Biochemist: The target is diphthine--ammonia ligase: MRCAVMWSGGKDSALAADRARRNGAEIACLVNFYDEATGRVRFHATRTELIAAQADAMAVPLVQRGTAWHRFDGAFGDTLDELVRDGIDGIVFGDIHLADVRAWYETRVRAAGLTHVEPLWGEDPGELLAEFVATGGRAVVTCCESEKLDDSWLGRVIDERFVGEIAALPIDPCGENGEYHSFAFAGPLFTRPVPYALGERRSDGRFVQLDLVSGRC

The starting minibinder is: SSQIAKDLLKAFKSEDNKFILNSLAGFAKYYGGSGDAEKDFKYALKFILGTDSAYEEVVNSDEYKELLELFKEAIKNAEPKDAKSIESFYSIF

Folding the sequences together gives this model.
């Protein structure tokens, strides 16, 4: 089955893609939507050029679309139609337990004649995070909800130590409830680590974010 | 009038996008949290529009009053889970 991956750039989309591949899917492209006003993936704050660097490091084609919140439904539908015309059979999502989010996407994916694929759905978040790291996945924390994780967590690498430390907190260890967001830079689908550097930190009072910039190859 | 505000109004009135309006209302209620629906709506608009220019265009538009009334109704019914949904939804796009 030739699959596109809904690609946020974070660990969940990377783990979902790896599971889909291990289950026999061909990863034919990554699909990334970004905020056209800022040139960044929302919440992750990841720059579009870093998403492109991920696709390059994975040697997978990238379908990248600028969007606005008020036009996303139409943009998503148009993208699904393009994927069908390009011979894509399924779309992989990294949802774990947010049923309303899954339902919104799944309804539209199925209506376009595509198979909706949710490799992580209903799994234990602690076990998923441990699997991401155990299979060689690495990501850097780029955004935290400040009331749940303070800014000392920004720039942390999601590694074995992170798995142990986050498990001690009263939060979703995968951040599915918005606790944190990440940028995946290594793992089984990457032919090489993604070069990046840490940039400026920002706060809007509710979220704290770390800018990532392109590194040297 | 504003094309951004017209597009938002169309989206807020769409039954197919009711989840999105409800999720935005949840976000505003639980992250804005002022207790004033208009102040919380403006917080949400700053978040989703991305620039001061787009924000000013919408808040000064002919459509703003109707957008606010639709939002006020959504925020009355917002639950904590709706705020969580917008973050996961938004992190995909």
């Amino acid at each position: 089955m030739r699959c596109a991956v809904m690609w946020s750039g974070g660990k969940d989309s990377a783990l979902a893609a790896d599971r889909a591949r291990r289950n026999g899917a061909e990863i034919a492209c990554l699909v990334n939507f970004y905020d056209e006003a800022t040139g960044r993936v929302r919440f992750h704050a990841t720059r579009t050029e870093l998403i492109a660097a991920q696709a390059d490091a994975m040697a997978v084609p990238l379908v990248q679309r600028g969007t606005a919140w008020h036009r996303f439904d139409g943009a998503f539908g148009d993208t699904l139609d393009e994927l069908v015309r390009d011979g894509i059979d399924g779309i992989v999502f990294g949802d774990i337990h947010l049923a309303d989010v899954r339902a919104w996407y799944e309804t539209r994916v199925r209506a376009a004649g595509l198979t909706h694929v949710e490799p992580l759905w209903g799994e234990d978040p602690g076990e998923l995070l441990a699997e991401f790291v155990a299979t060689g996945g690495r990501a850097v924390v780029t955004c935290c909800e400040s009331e749940k994780l303070d800014d000392s967590w920004l720039g942390r690498v999601i590694d074995e130590r992170f798995v142990g430390e986050i498990a001690a907190l009263p939060i979703d260890p995968c951040g599915e409830n918005g606790e944190y967001h990440s940028f995946a830079f290594a793992g089984p689908l990457f032919t090489r680590p993604v070069p990046y550097a840490l940039g400026e930190r920002r706060s809007d009072g509710r979220f704290v974010q770390l800018d990532l910039v392109s590194g040297r190859c | 009038s504003s094309q951004i505000a017209k597009d938002l109004l169309k989206a807020f009135k769409s039954e197919d996008n009711k989840f999105i309006l409800n999720s935005l209302a949840g976000f505003a209620k639980y992250y804005g949290g002022s207790g004033d629906a208009e102040k919380d709506f403006k917080y949400a608009l700053k978040f989703i529009l991305g620039t001061d220019s787009a924000y000013e265009e919408v808040v000064n538009s002919d459509e703003y009053k109707e957008l606010l009334e639709l939002f006020k109704e959504a925020i009355k019914n917002a639950e904590p889970k709706d705020a969580k949904s917008i973050e996961s939804f938004y992190s995909i796009f």

Structural biologist: The structures are computed, so every effect on binding is a prediction rather than a measurement.

Biochemist: What does D16->M + Y31->E do to the binder?

Structural biologist: Loop residue D16 has a backbone hydrogen bond to target R108, while Y31 in helix 2 contacts target E145 and R206. The modelled interface deteriorates sharply. No reliable binding arrangement emerges, so contacts cannot tell us which mutation is responsible. The starting design remains the current lead.

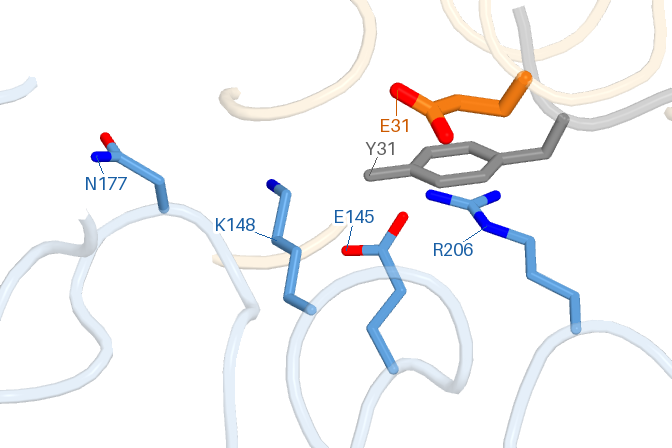
Y31->E near target E145 and R206, with the old side chain gray, the new one orange and target residues blue. These views use one predicted model apiece and draw its polar contacts as dashes; only those that persist from model to model count as bonds in the text.

Biochemist: What about F93->M, at the binder's tail?

Structural biologist: The phenylalanine rests against target F33, R42, W69 and F72. The modelled interface improves, making this variant the current lead. Methionine keeps W69 and F72 and adds backbone hydrogen bonds to target R42 and T67, although binder F89 loses F72. A flexible side chain may let the tail settle better.

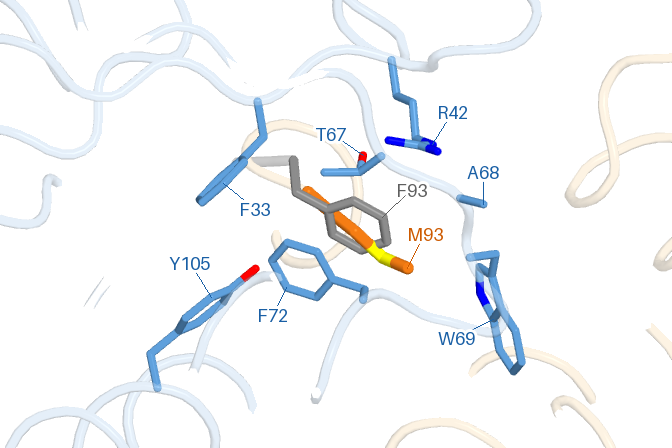
F93->M among target R42, T67, W69 and F72.

Biochemist: And Y31->V?

Structural biologist: The tyrosine hydrogen-bonds to target E145 and lies against R206 and F207. The modelled interface is about the same, so Y31 stays. Valine loses E145 but keeps the other two, and new hydrogen bonds to target R206 and D204 may compensate.

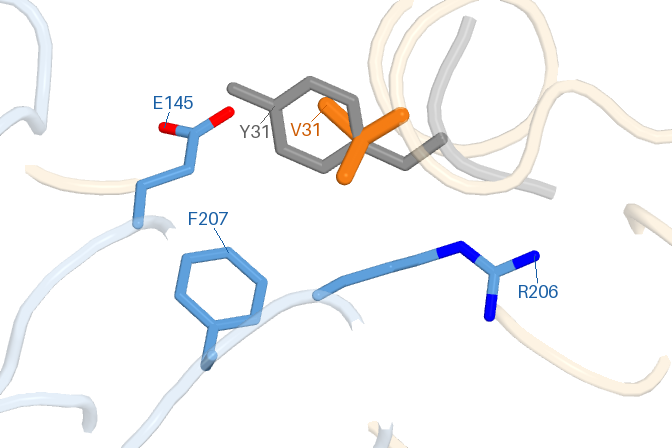
Y31->V beside target E145, R206 and F207.

Biochemist: How does I92->M in helix 6 fare?

Structural biologist: Isoleucine touches the target's F93 and Y105. There is little change in the modelled interface, and I92 is retained. Methionine also reaches target M6, but binder L24 loses target W69, perhaps cancelling the gain.

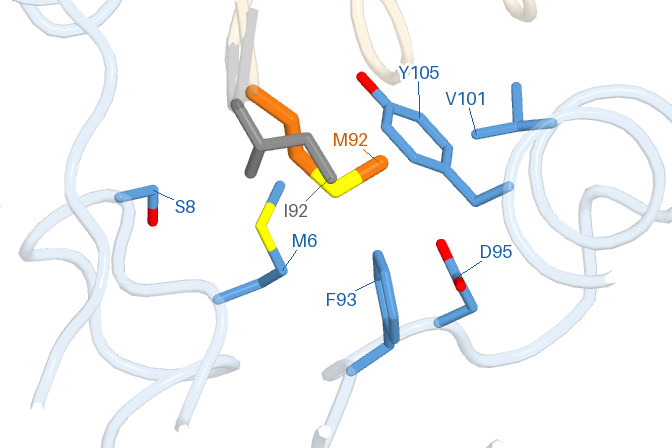
I92->M near target M6, F93 and Y105.

Biochemist: What about the same substitution in helix 2, I20->M?

Structural biologist: I20 sits against target W69 and W104. Here the modelled interface improves greatly, and M20 joins the current lead. It keeps both tryptophans and reaches target F72, which binder F89 also regains. The longer, unbranched chain probably fits this aromatic cluster more closely.

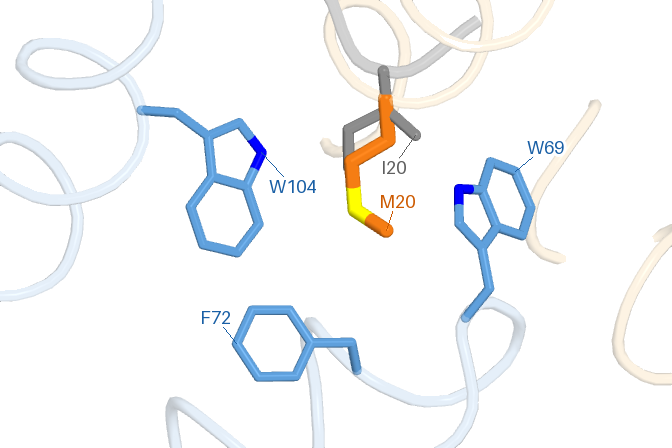
I20->M among target W69, F72 and W104.

Biochemist: What happens with A11->V in helix 1?

Structural biologist: Alanine touches target H70. The modelled interface improves, so V11 is carried forward. Valine spans target W69 and H70, plausibly filling spare room with its extra methyl groups. Binder N17 also gains hydrogen bonds to target D73 and R108.

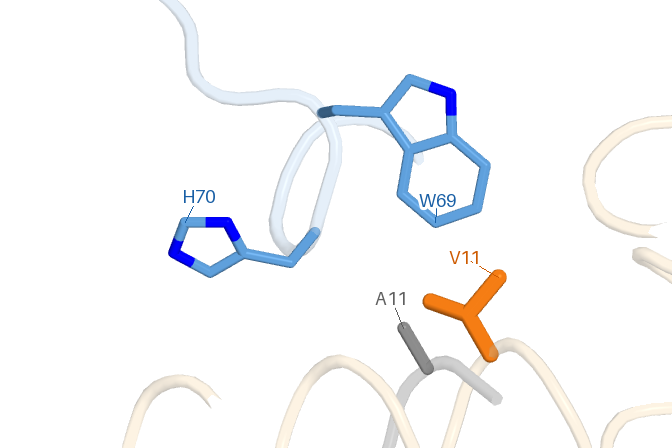
A11->V beside target W69 and H70.

Biochemist: And E87->I in helix 6?

Structural biologist: Glutamate contacts target F43, G178 and F207 and hydrogen-bonds to H181, but lies near the similarly charged E145. The modelled interface holds steady, and the current lead is unchanged. Isoleucine keeps F43 and F207. Relief from repulsion may be offset by lost hydrogen bonds, including the one to H181.

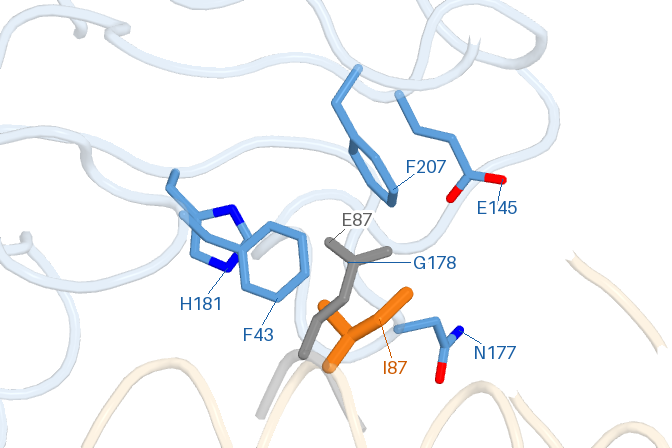
E87->I near target F43, E145, H181 and F207.

Biochemist: What does adding a hydroxyl in helix 1, F12->Y, do?

Structural biologist: F12 leans on target W69. The modelled interface deteriorates, so phenylalanine stays. Tyrosine still touches W69, while binder I92 loses target M6 and S8. The hydroxyl may be awkward to accommodate, but the contacts give no clear explanation.

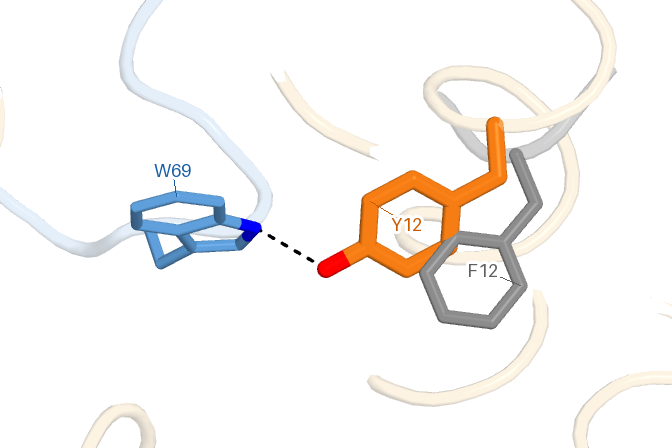
F12->Y beside target W69.

Biochemist: How about I86->F + E87->I?

Structural biologist: I86 only grazes target F43, while E87 still contacts F43, G178, H181 and F207, close to E145. With this pair the modelled interface improves, and both enter the current lead. F86 just brushes target W69, while I87 and binder S91 meet F43. Since E87->I alone is neutral on the same background, F86 seems to matter, by itself or with I87, though its sparse contacts do not show why.

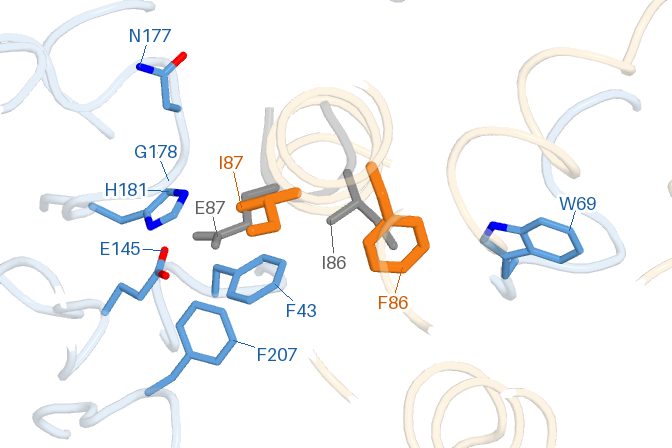
I86->F + E87->I near target F43, W69, E145 and H181.

Biochemist: Further along that helix, what about F89->L?

Structural biologist: The ring nestles among target F72, V101, W104 and Y105. The modelled interface is essentially unchanged, and F89 remains. Leucine loses F72 but keeps the others and adds a backbone hydrogen bond to Y105, suggesting that a smaller hydrophobic residue can serve.

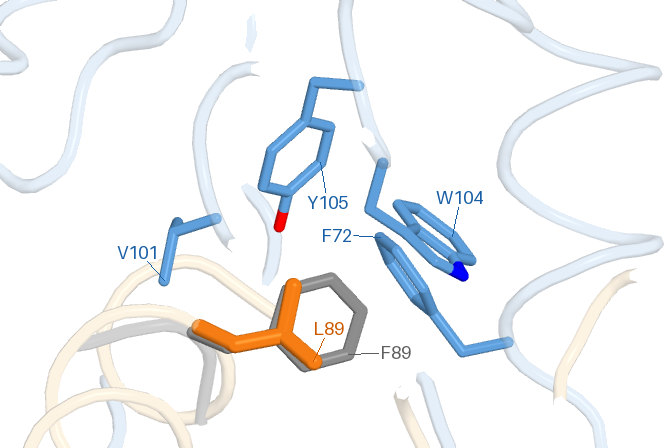
F89->L among target F72, V101, W104 and Y105.

Biochemist: And D7->T in helix 1?

Structural biologist: Aspartate touches target H70. The mutation leaves the modelled interface much as it is and is not kept. Threonine makes the same contact, so the charge appears dispensable.

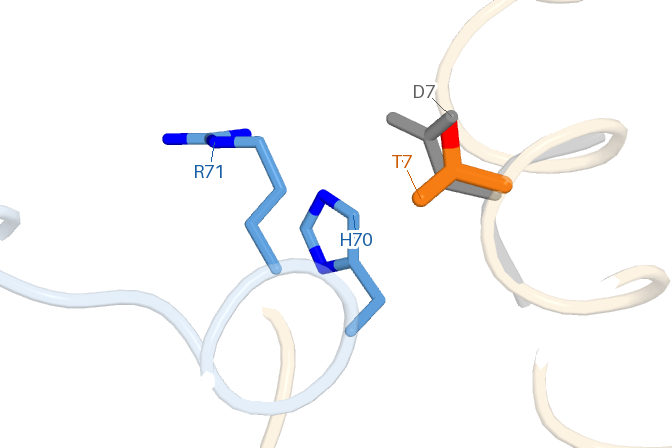
D7->T near target H70 and R71.

Biochemist: What does Y31->E do by itself?

Structural biologist: Y31 lies against target E145, R206 and F207, hydrogen-bonding to the first two. The modelled interface stays level, and tyrosine is retained. Glutamate forms a salt bridge with R206, perhaps balanced by repulsion from E145. This casts suspicion on D16->M in the earlier pair, although the background differs and that mutation is not isolated.

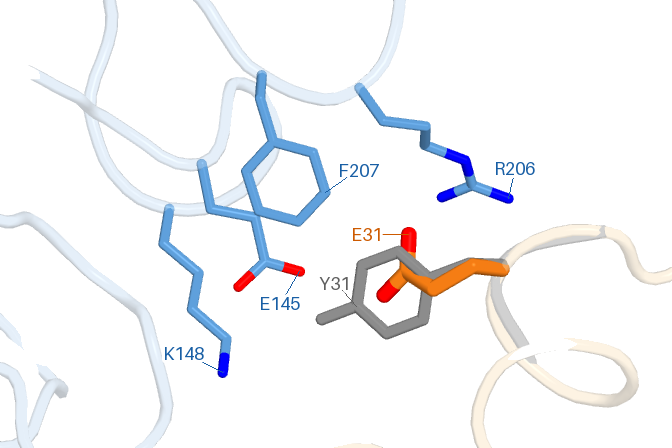
Y31->E beside target E145, R206 and F207.

Biochemist: What about F19->R in helix 2?

Structural biologist: Phenylalanine covers target D100, V101 and W104. The modelled interface neither improves nor deteriorates appreciably, so F19 stays. Arginine keeps W104, trades V101 for target A103 and forms a salt bridge with D100. That attraction may only repay packing lost here and at binder F89 and M93.

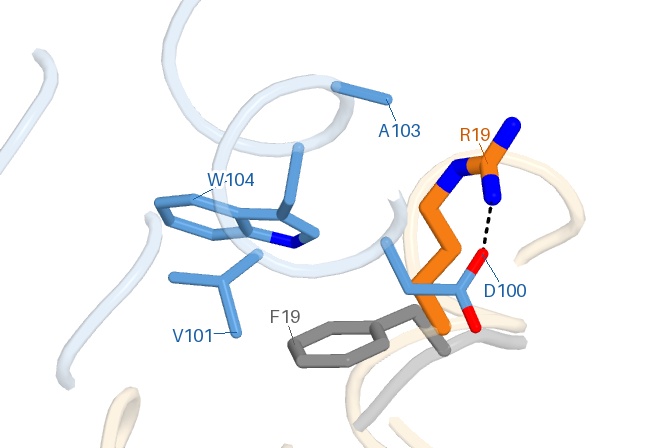
F19->R near target D100, V101, A103 and W104.

Biochemist: In helix 3, how does Y43->W + F47->W fare?

Structural biologist: Binder Y43 scarcely reaches target R206, and F47 rests on the target's F43. The modelled interface is comparable, and neither mutation is kept. W43 finds no lasting partner, while W47 adds target F207, so the extra bulk apparently buys little.

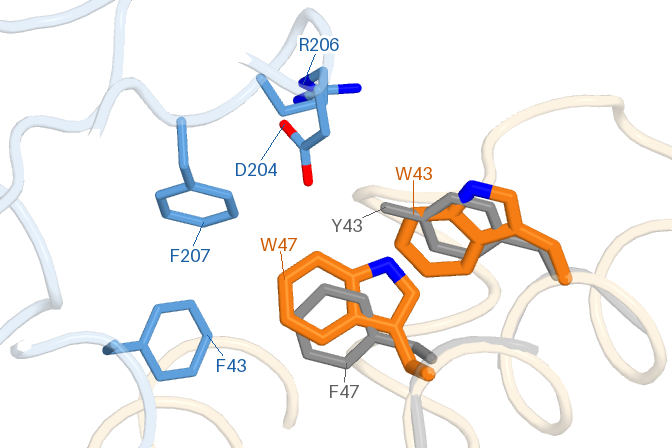
Y43->W + F47->W near target F43, R206 and F207.

Biochemist: And going smaller, with F47->L?

Structural biologist: This removes the ring lying against target F43. Again the modelled interface hardly changes, and F47 stays. Leucine makes no persistent target contact, but binder F27 now meets F43 and may stand in.

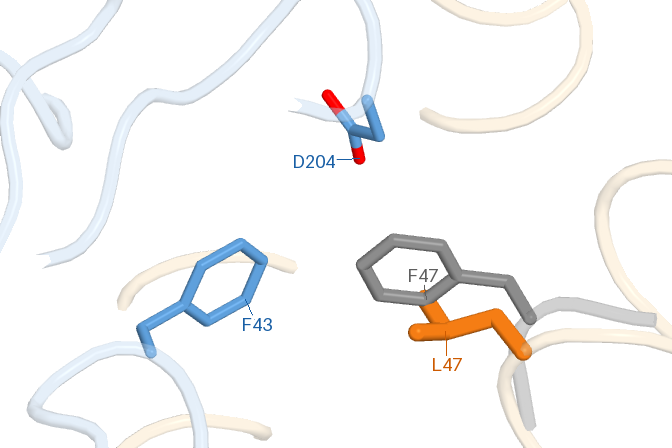
F47->L near target F43 and D204.

Biochemist: What comes of F19->Y + I92->S?

Structural biologist: F19 contacts target D100, V101 and W104, and I92 touches target Y105. The modelled interface is about equal, leaving the current lead in place. Both replacements keep those partners, which may explain the tolerance, and serine adds a hydrogen bond to Y105.

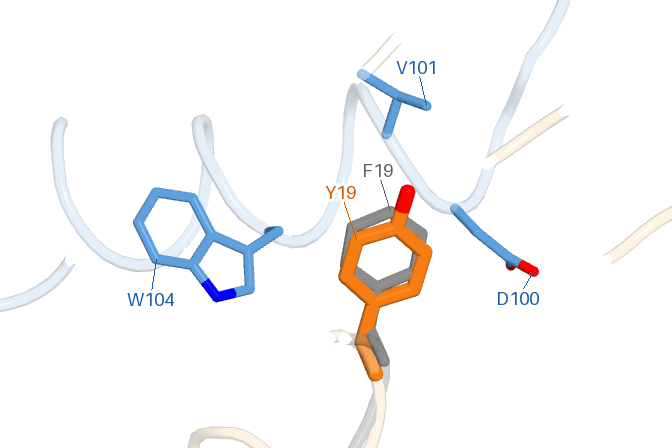
F19->Y beside target D100, V101 and W104.

Biochemist: What about removing a hydroxyl in helix 6, Y90->F?

Structural biologist: Y90 sits among target R42, F43 and W69 and hydrogen-bonds to R42. No real shift appears in the modelled interface, so Y90 remains. Phenylalanine loses the hydrogen bond but preserves the packing, suggesting that the ring does most of the work.

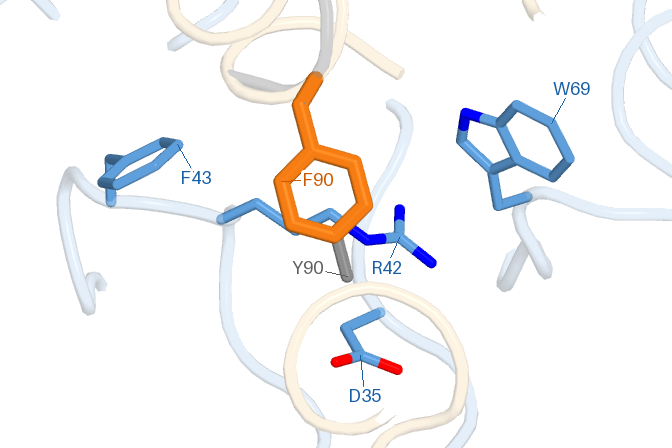
Y90->F among target R42, F43 and W69.

Biochemist: And I87->Y + I92->W?

Structural biologist: These isoleucines touch target F43 and Y105, respectively. The modelled interface is much the same, and the pair is not adopted. Y87 adds hydrogen bonds to target H181 and the G178 backbone, while W92 leaves Y105 for target M6, S8, S13 and G94. Losses elsewhere, including binder Y31's hydrogen bond to target E145, may offset these gains.

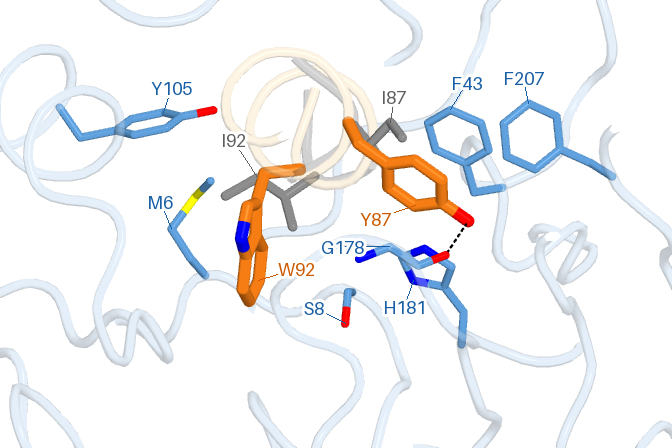
I87->Y + I92->W near target M6, F43, Y105, G178 and H181.

Biochemist: Which variant is best overall?

Structural biologist: The one carrying A11->V + I20->M + I86->F + E87->I + F93->M, whose modelled interface improves greatly on the start and is confidently predicted: SSQIAKDLLKVFKSEDNKFMLNSLAGFAKYYGGSGDAEKDFKYALKFILGTDSAYEEVVNSDEYKELLELFKEAIKNAEPKDAKSFISFYSIM

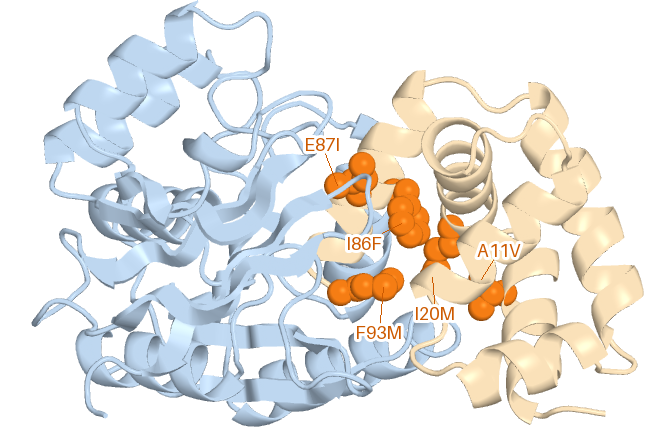
The whole final complex, with the target pale blue, the binder pale orange and side chains that differ from the start as orange spheres.

Biochemist: So what does this target want from a binder?

Structural biologist: The predictions favor well-fitted hydrophobic side chains around target W69, H70, F72 and W104. On the binder, that means flexible methionine at 20 above all, methionine at 93, valine at 11 and phenylalanine at 12. They also favor F86 paired with I87, near target W69 and F43. Binder position 89 accepts phenylalanine or leucine, and 90 accepts tyrosine or phenylalanine.

Binder positions 7, 19, 31, 47 and 92 are more permissive, and extra salt bridges or larger rings among them bring no clear predicted gain. The predictions argue against tyrosine at 12 and against D16->M + Y31->E, so they favor preserving the loop where binder D16 and N17 hydrogen-bond to target R108.